Exodeoxyribonuclease VII small subunit, here from Bacteroidota, is the smaller partner in an enzyme that degrades single-stranded DNA. It poses a problem common to helical targets: a long, greasy surface edged with charge. Tyrosines, leucines, valines and methionines line the site, while glutamates, with an occasional arginine or lysine, sit beside and between them. A binder must cover the nonpolar strip without burying charges that have no partner.

Target sequence: MEQDLTYSAAYEELENIALEMENEAVSIDELAVRVKRAAELIDFCQKKLRNTEKEVAAVMASMEDTKGSASKNTPNPSE

The starting binder was an 87-residue miniprotein with two long helices, helix 1 and helix 2, both of which touched the target.

Starting binder sequence: SSKSSKAKKAKALKVIRAYIEELKLFPALFMALAKEIEELEEEDEDEEEIEEKLEELKKKKKKLKAHRNESEAGFKEAFKEVLKMLD

Structures and effects alike were calculated, the effects from interface scores, and nothing was measured by experiment. Each trial was compared with the parent sequence, meaning the best design so far.

The first trial combined I20L on helix 1 with F75G and K80A on helix 2. With these introduced into the binder, binding to the target was predicted to weaken, and the parent sequence was kept. Leu20 still packed on target Tyr11 and Leu14, and position 80 touched nothing before or after. Phe75, however, had packed on target Ile42, and glycine left that contact empty. Loss of the aromatic side chain may have contributed, but the trial could not separate the three.

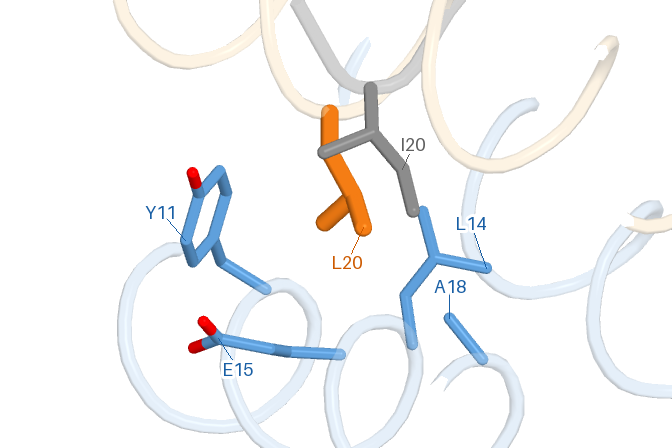
Close-up of I20L, with the old side chain in gray, the new one in orange, and target residues Tyr11, Leu14, Glu15 and Ala18 in blue. Each close-up shows one of several predicted models, with close polar atoms joined by dashes; a bond that most other predictions lack is treated as absent in the text.

The next trial made one substitution in the middle of helix 1, L23I. For L23I, predicted binding to the target was lower, and the parent sequence stood. Leu23 had packed on target Tyr7, Tyr11 and Cys45, and the binder's backbone there had hydrogen-bonded to Tyr7. Ile23 kept all the packing but lost the hydrogen bond, which probably accounts for some of the drop.

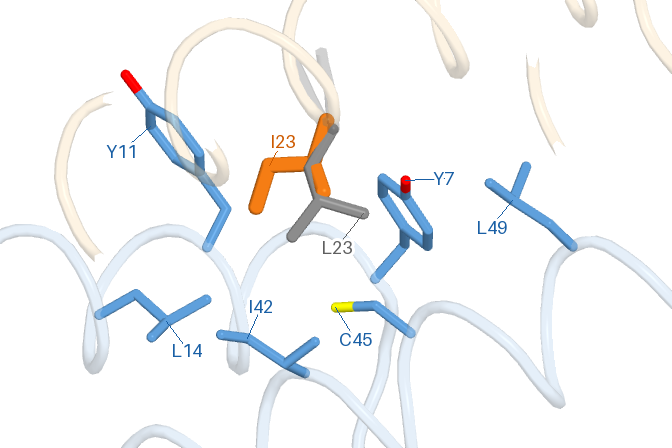
Close-up of L23I with target residues Tyr7, Tyr11, Leu14, Ile42, Cys45 and Leu49.

A12L and L33I on helix 1 were then joined by L83E on helix 2. Relative to the parent sequence, the trio made the binder a far poorer predicted binder of the target, and it was dropped. Ala12 had only grazed target Met21 and Val35, and Leu12 reached neither. Ile33 still packed on Val56, as Leu33 had. Leu83 had lightly touched Val35, and Glu83 did not. A charged side chain beside a nonpolar patch is a plausible liability, though the fault could not be assigned to one substitution.

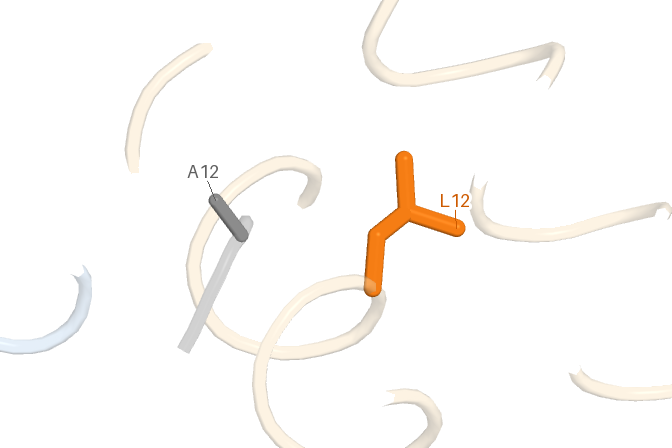
Close-up of A12L, with the old binder laid onto the new pose and no target residue close enough to be drawn.

L86W, near the end of helix 2, came next. With L86W introduced into the binder, binding to the target was predicted to weaken, so Leu86 remained. Leu86 had packed on target Leu31 and Val35; Trp86 covered both and added Ala32. The local contacts therefore do not explain the result. Elsewhere, binder Lys9 lost its packing on Met21 and exchanged one backbone hydrogen-bond partner for another.

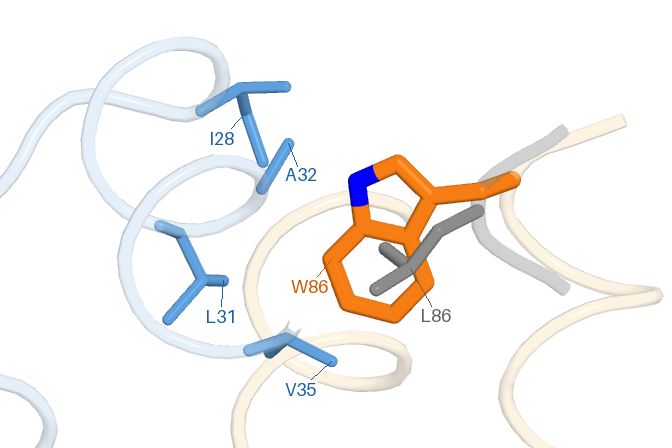
Close-up of L86W with target residues Ile28, Leu31, Ala32 and Val35.

One turn or two earlier on the same helix, F79V was tried. For F79V, predicted binding to the target was lower, and the parent sequence was retained. Phe79 had packed on target Val35 and Ala39, whereas Val79 made only faint contact with either. The smaller side chain probably left this nonpolar patch poorly covered, despite new contacts with Val35 from binder Val82 and Leu83.

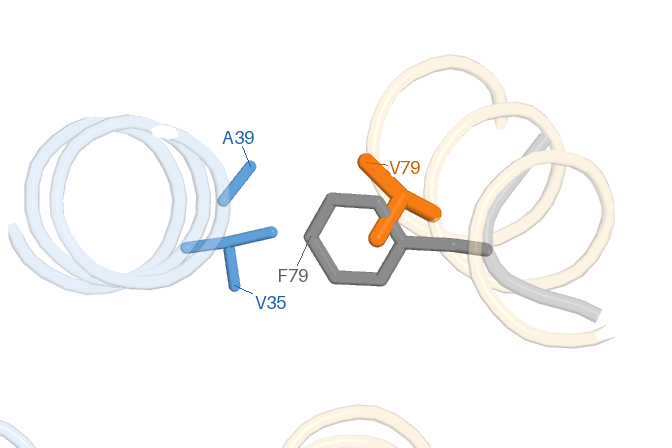
Close-up of F79V with target residues Val35 and Ala39.

Three helix 1 substitutions followed together: K8A, L23M and I37L. Relative to the parent sequence, they made the binder a roughly equivalent predicted binder of the target, and they were not carried forward. Ala8 gave up light contacts with target Ile28 and Leu31. Met23 kept the backbone hydrogen bond to Tyr7 and the earlier packing, adding Leu14. Leu37 exchanged Met63 for Val56 while holding Val59 and Met60. Such like-for-like nonpolar exchanges fit a neutral result.

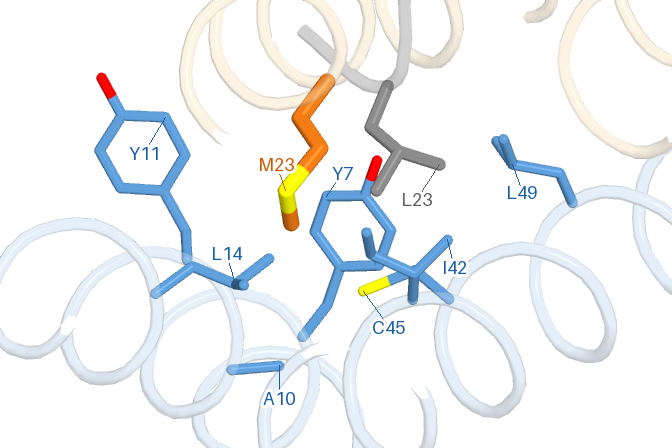
Close-up of L23M with target residues Tyr7, Ala10, Tyr11, Leu14, Ile42, Cys45 and Leu49.

Another helix 1 set contained A12M, L13N and L23F. With all three introduced, binding to the target was predicted to stay about the same, and the parent sequence was unchanged. Met12 packed on target Met21 and Leu31. Asn13 gave up packing on Glu22 for a hydrogen bond to it. Phe23 kept the backbone hydrogen bond to Tyr7, but its packing moved from Tyr7, Tyr11 and Cys45 to Gln46 and Leu49. Gains and losses may have offset one another.

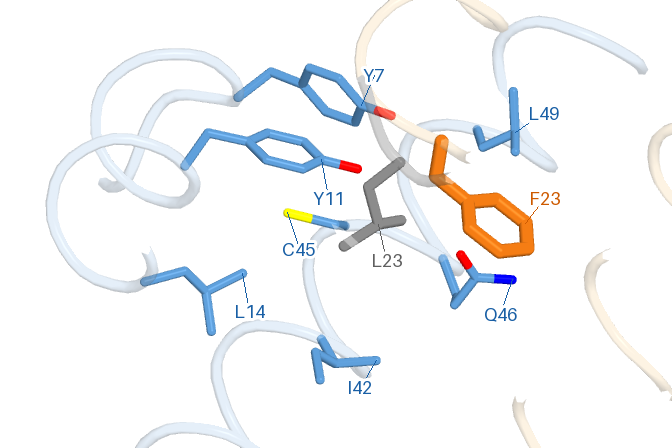
Close-up of L23F with target residues Tyr7, Tyr11, Leu14, Ile42, Cys45, Gln46 and Leu49.

I20L was next tested by itself. For I20L, predicted binding to the target was higher, and Leu20 entered the parent sequence. Both side chains packed on target Tyr11 and Leu14, but with leucine the binder's backbone at position 20 also hydrogen-bonded to Tyr11, a likely contribution to the gain. The earlier loss with F75G and K80A therefore came from those companions, singly or together, or from their combination with Leu20.

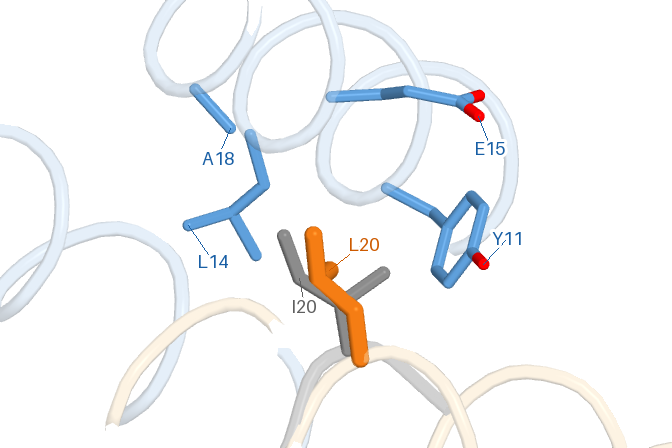
Close-up of I20L as a single substitution, with target residues Tyr11, Leu14, Glu15 and Ala18.

L23I returned on helix 1 alongside P27L and L40F. Relative to the parent sequence, this set made the binder a far poorer predicted binder of the target, and it was rejected. Ile23 lost the backbone hydrogen bond to target Tyr7 and the packing on Tyr11. Leu27 kept Tyr7 but lost Leu49, while Phe40 packed on Met63 just as Leu40 had. The new backbone hydrogen bond from Leu20 to Tyr11 also disappeared. These combined losses plausibly weakened the interface, but their shares are unknown.

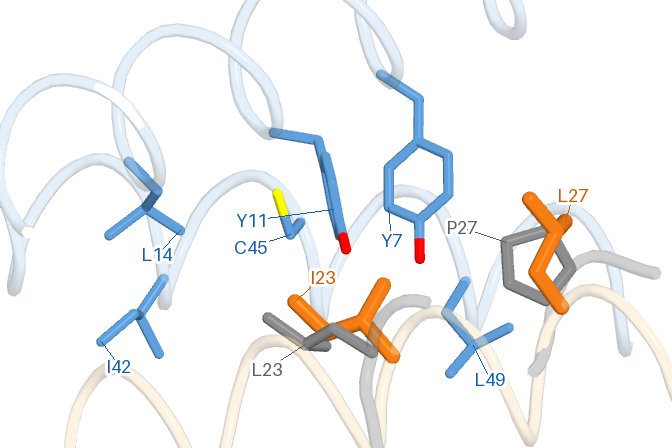
Close-up of L23I and P27L with target residues Tyr7, Tyr11, Leu14, Ile42, Cys45 and Leu49.

The following trial paired F30Y and A32E on helix 1 with R68K on helix 2. With these introduced into the binder, binding to the target was predicted to improve, and all three joined the parent sequence. Tyr30 packed on target Thr52, Glu53 and Val56, as Phe30 had, and position 32 had no steady contact either way. Lys68 kept the salt bridge to Glu53, gained packing on Leu49 and no longer crowded the like-charged Arg50. Relief of that repulsion may have helped, but the three were never separated.

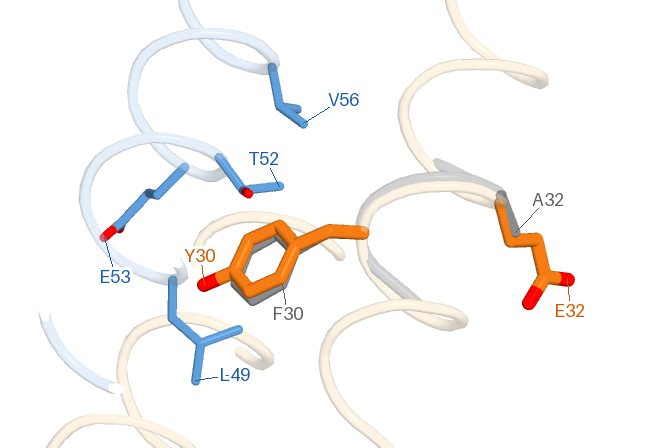
Close-up of F30Y and A32E with target residues Leu49, Thr52, Glu53 and Val56.

L23F was then combined with I50Y and L54F on helix 2. For this set, predicted binding to the target was lower, and the parent sequence stayed. Phe23 kept the backbone hydrogen bond to target Tyr7 but again packed on Gln46 and Leu49 instead of Tyr7, Tyr11 and Cys45. Tyr50 still packed on Lys67, and Phe54 added Met60 to Met63 and Glu64. Backbone hydrogen bonds from binder Glu41 and Glu43 to Lys67 were lost, which may have outweighed the added aromatic surface.

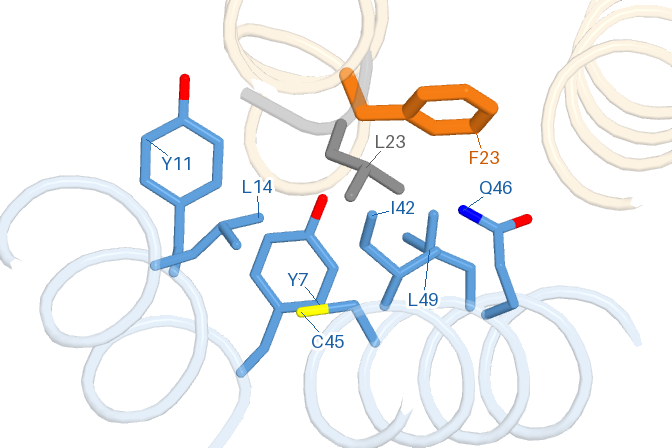
Close-up of L23F, made with I50Y and L54F, showing target residues Tyr7, Tyr11, Leu14, Ile42, Cys45, Gln46 and Leu49.

L23F was also examined alone. Relative to the parent sequence, it made the binder a poorer predicted binder of the target, so Leu23 remained. This time Phe23 packed on the same target residues as leucine, Tyr7, Tyr11 and Cys45, but the backbone hydrogen bond to Tyr7 was gone. As with L23I, that loss is a reasonable partial explanation.

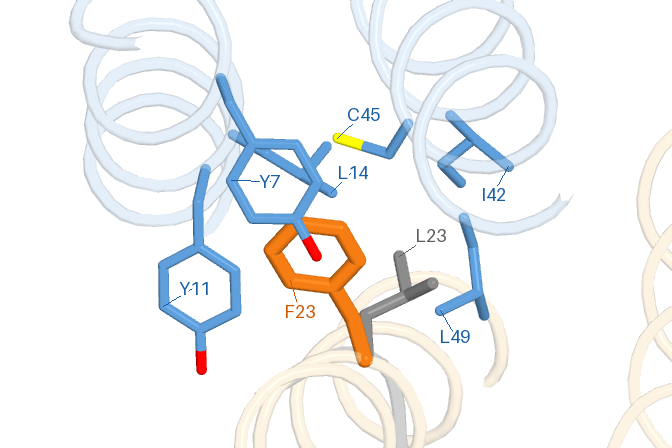
Close-up of L23F as a single substitution, with target residues Tyr7, Tyr11, Leu14, Ile42, Cys45 and Leu49.

Attention passed to helix 2 with K65Y. With K65Y introduced into the binder, binding to the target was predicted to weaken greatly, and Lys65 was kept. Lys65 had packed on target Glu53 and formed a salt bridge with it. Tyr65 kept the packing and hydrogen-bonded to the backbone of Glu53, but, being uncharged, could not preserve the salt bridge. The contacts alone do not account for so large a fall.

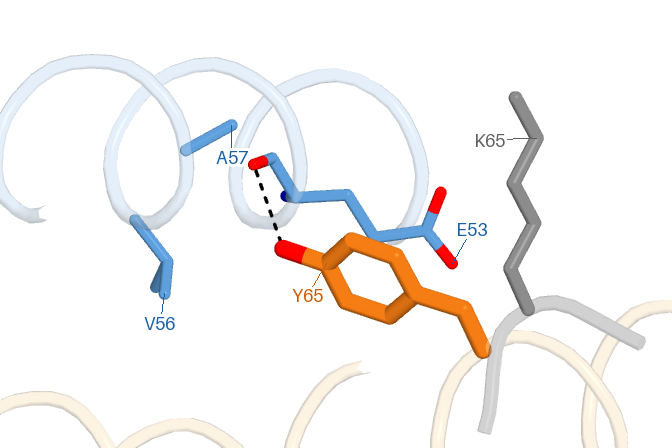
Close-up of K65Y with target residues Glu53, Val56 and Ala57.

K8R and L23M on helix 1 were joined by K61E on helix 2. For this combination, predicted binding to the target was much lower, and the parent sequence held. Arg8 packed on target Ile28 as lysine had, and Met23 reproduced the contacts of Leu23, including the backbone hydrogen bond. Lys61 had packed on Ala57 and Met60; Glu61 kept only Met60 and lay close to Glu53. Repulsion between the two acids is a likely contributor, though K61E was not isolated.

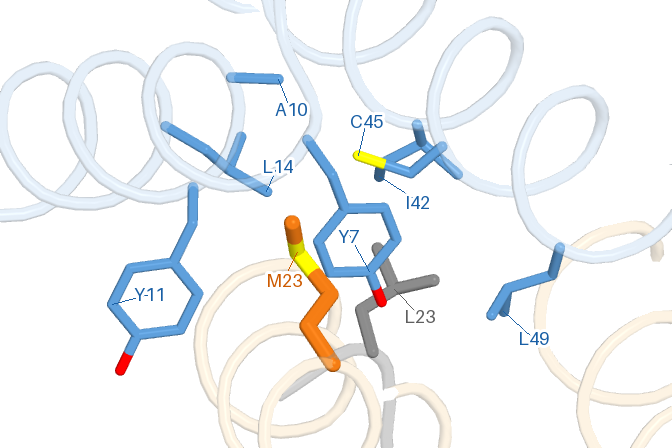
Close-up of L23M, made with K8R and K61E, showing target residues Tyr7, Ala10, Tyr11, Leu14, Ile42, Cys45 and Leu49.

I50Y, at the start of helix 2, was tested singly. Relative to the parent sequence, it made the binder an equivalent predicted binder of the target, and it was not adopted. Ile50 had packed on target Lys67, and Tyr50 added Met63. Against this, the backbone hydrogen bonds from binder Glu41 and Glu43 to Lys67 were lost, so a larger contact surface may simply have balanced missing polar contacts.

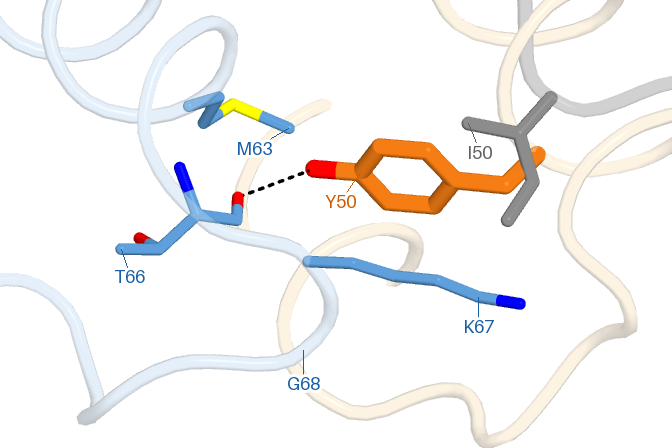
Close-up of I50Y with target residues Met63, Thr66, Lys67 and Gly68.

On helix 1, K24Y was tried. With K24Y introduced into the binder, binding to the target was predicted to weaken, and Lys24 stayed. Both residues packed on target Tyr11, so the local contacts do not explain the decline. At a distance, binder Lys9 exchanged hydrogen bonds to the backbone of Met21 and Glu24 for one to that of Val26.

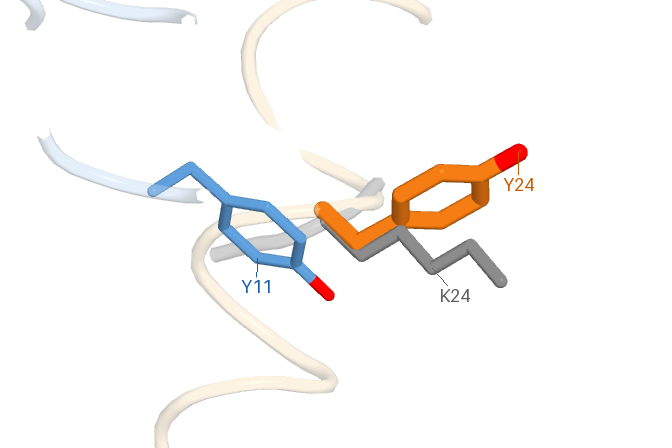
Close-up of K24Y with target residue Tyr11.

K65Y was revisited with S4E and F26I from helix 1. For the three together, predicted binding to the target was steady, and none was carried forward. Glu4, like Ser4, had no steady contact, and Ile26 packed on target Leu49 as Phe26 had. Tyr65 again packed on Glu53 without the salt bridge. The contacts do not show why K65Y was tolerated here but costly alone.

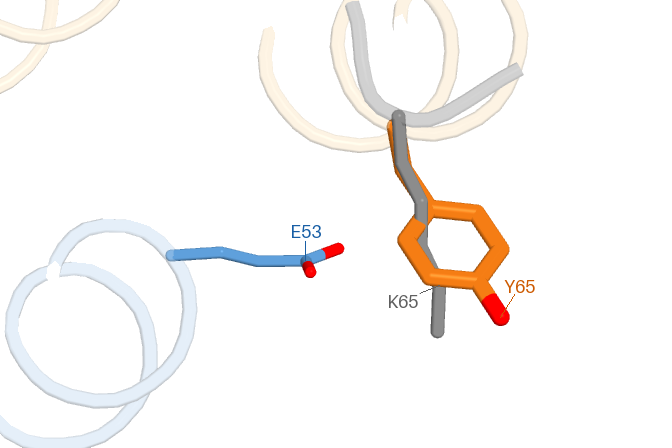
Close-up of K65Y, made with S4E and F26I, showing target residue Glu53.

K8F, I16V and Y19L altered helix 1 together. Relative to the parent sequence, they made the binder a far poorer predicted binder of the target, and they were discarded. Lys8 had packed on target Ile28, and Ile16 had lightly touched Ala38. Tyr19 had packed on Ile42 and Gln46 and hydrogen-bonded to Gln46. Leucine cannot make that side-chain hydrogen bond, a possible factor. The model gave no dependable placement for the new side chains, so their contacts could not be read.

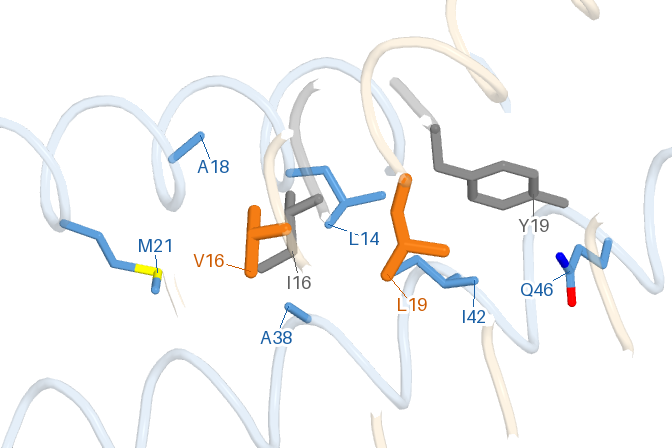
Close-up of Y19L and I16V with target residues Leu14, Ala18, Met21, Ala38, Ile42 and Gln46.

Near the beginning of helix 1, S5L was tried. With S5L introduced into the binder, binding to the target was predicted to stay about the same, and Ser5 was retained. Ser5 had hydrogen-bonded to the backbone of target Val26 and packed on Ile28. Leu5 lost the hydrogen bond, kept Ile28 and added Ser27, an exchange of polar for nonpolar contact that may have come out even.

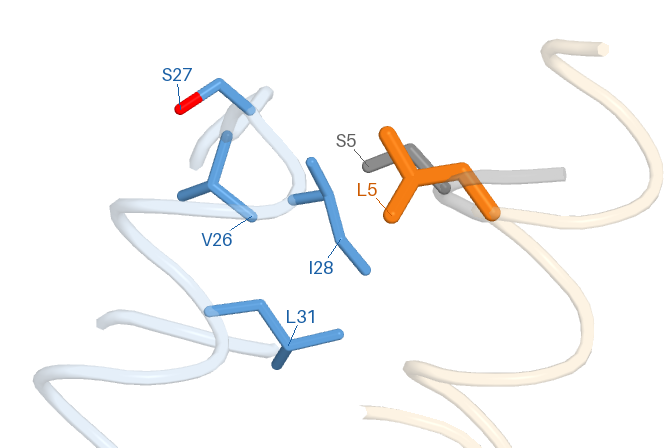
Close-up of S5L with target residues Val26, Ser27, Ile28 and Leu31.

The best design overall was thus the parent sequence carrying I20L, F30Y, A32E and R68K, predicted to bind better than the starting binder.

Final binder sequence: SSKSSKAKKAKALKVIRAYLEELKLFPALYMELAKEIEELEEEDEDEEEIEEKLEELKKKKKKLKAHKNESEAGFKEAFKEVLKMLD

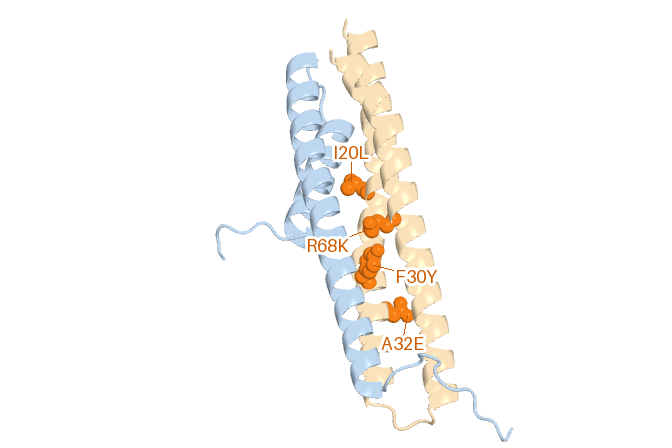
The whole final complex, with the target in pale blue, the binder in pale orange, and the side chains that differ from the start shown as orange spheres.

Taken together, the predictions favored a binder that covered the target's nonpolar strip with well-fitted side chains and answered its charges with opposite ones. On helix 1, leucine was favored at position 20, facing target Tyr11 and Leu14, and at position 23, facing Tyr7, Tyr11 and Cys45. Isoleucine and phenylalanine each weakened position 23 when tried alone; methionine was tried only in company, with mixed results. On helix 2, phenylalanine was favored over valine at position 79, against Val35 and Ala39, and leucine over tryptophan at position 86. Extra bulk or an extra contact was no guarantee of stronger predicted binding.

Around Glu53, the predictions favored positive side chains. Lys68 arrived in an improving set, although its own share is unknown, as are those of Tyr30 and Glu32. Lys65 was strongly preferred to tyrosine in the single test, but the neutral combined trial leaves doubt. Lysine was also preferred to tyrosine at position 24, for reasons the contacts do not reveal. Positions 5 and 50 were more permissive, accepting Leu5 and Tyr50 without a clear change.

Some cautions rest on combined trials and remain provisional: avoid an acid at position 61 near Glu53, an acid at position 83 near Val35, and the loss of the aromatic side chain at position 75 over Ile42. Simultaneous changes at positions 8, 16 and 19 were also strongly disfavored. The soundest course suggested by these predictions was to preserve the leucine and phenylalanine contacts along the strip, keep lysines facing the target's glutamates, and judge each substitution alone before trusting it in a group.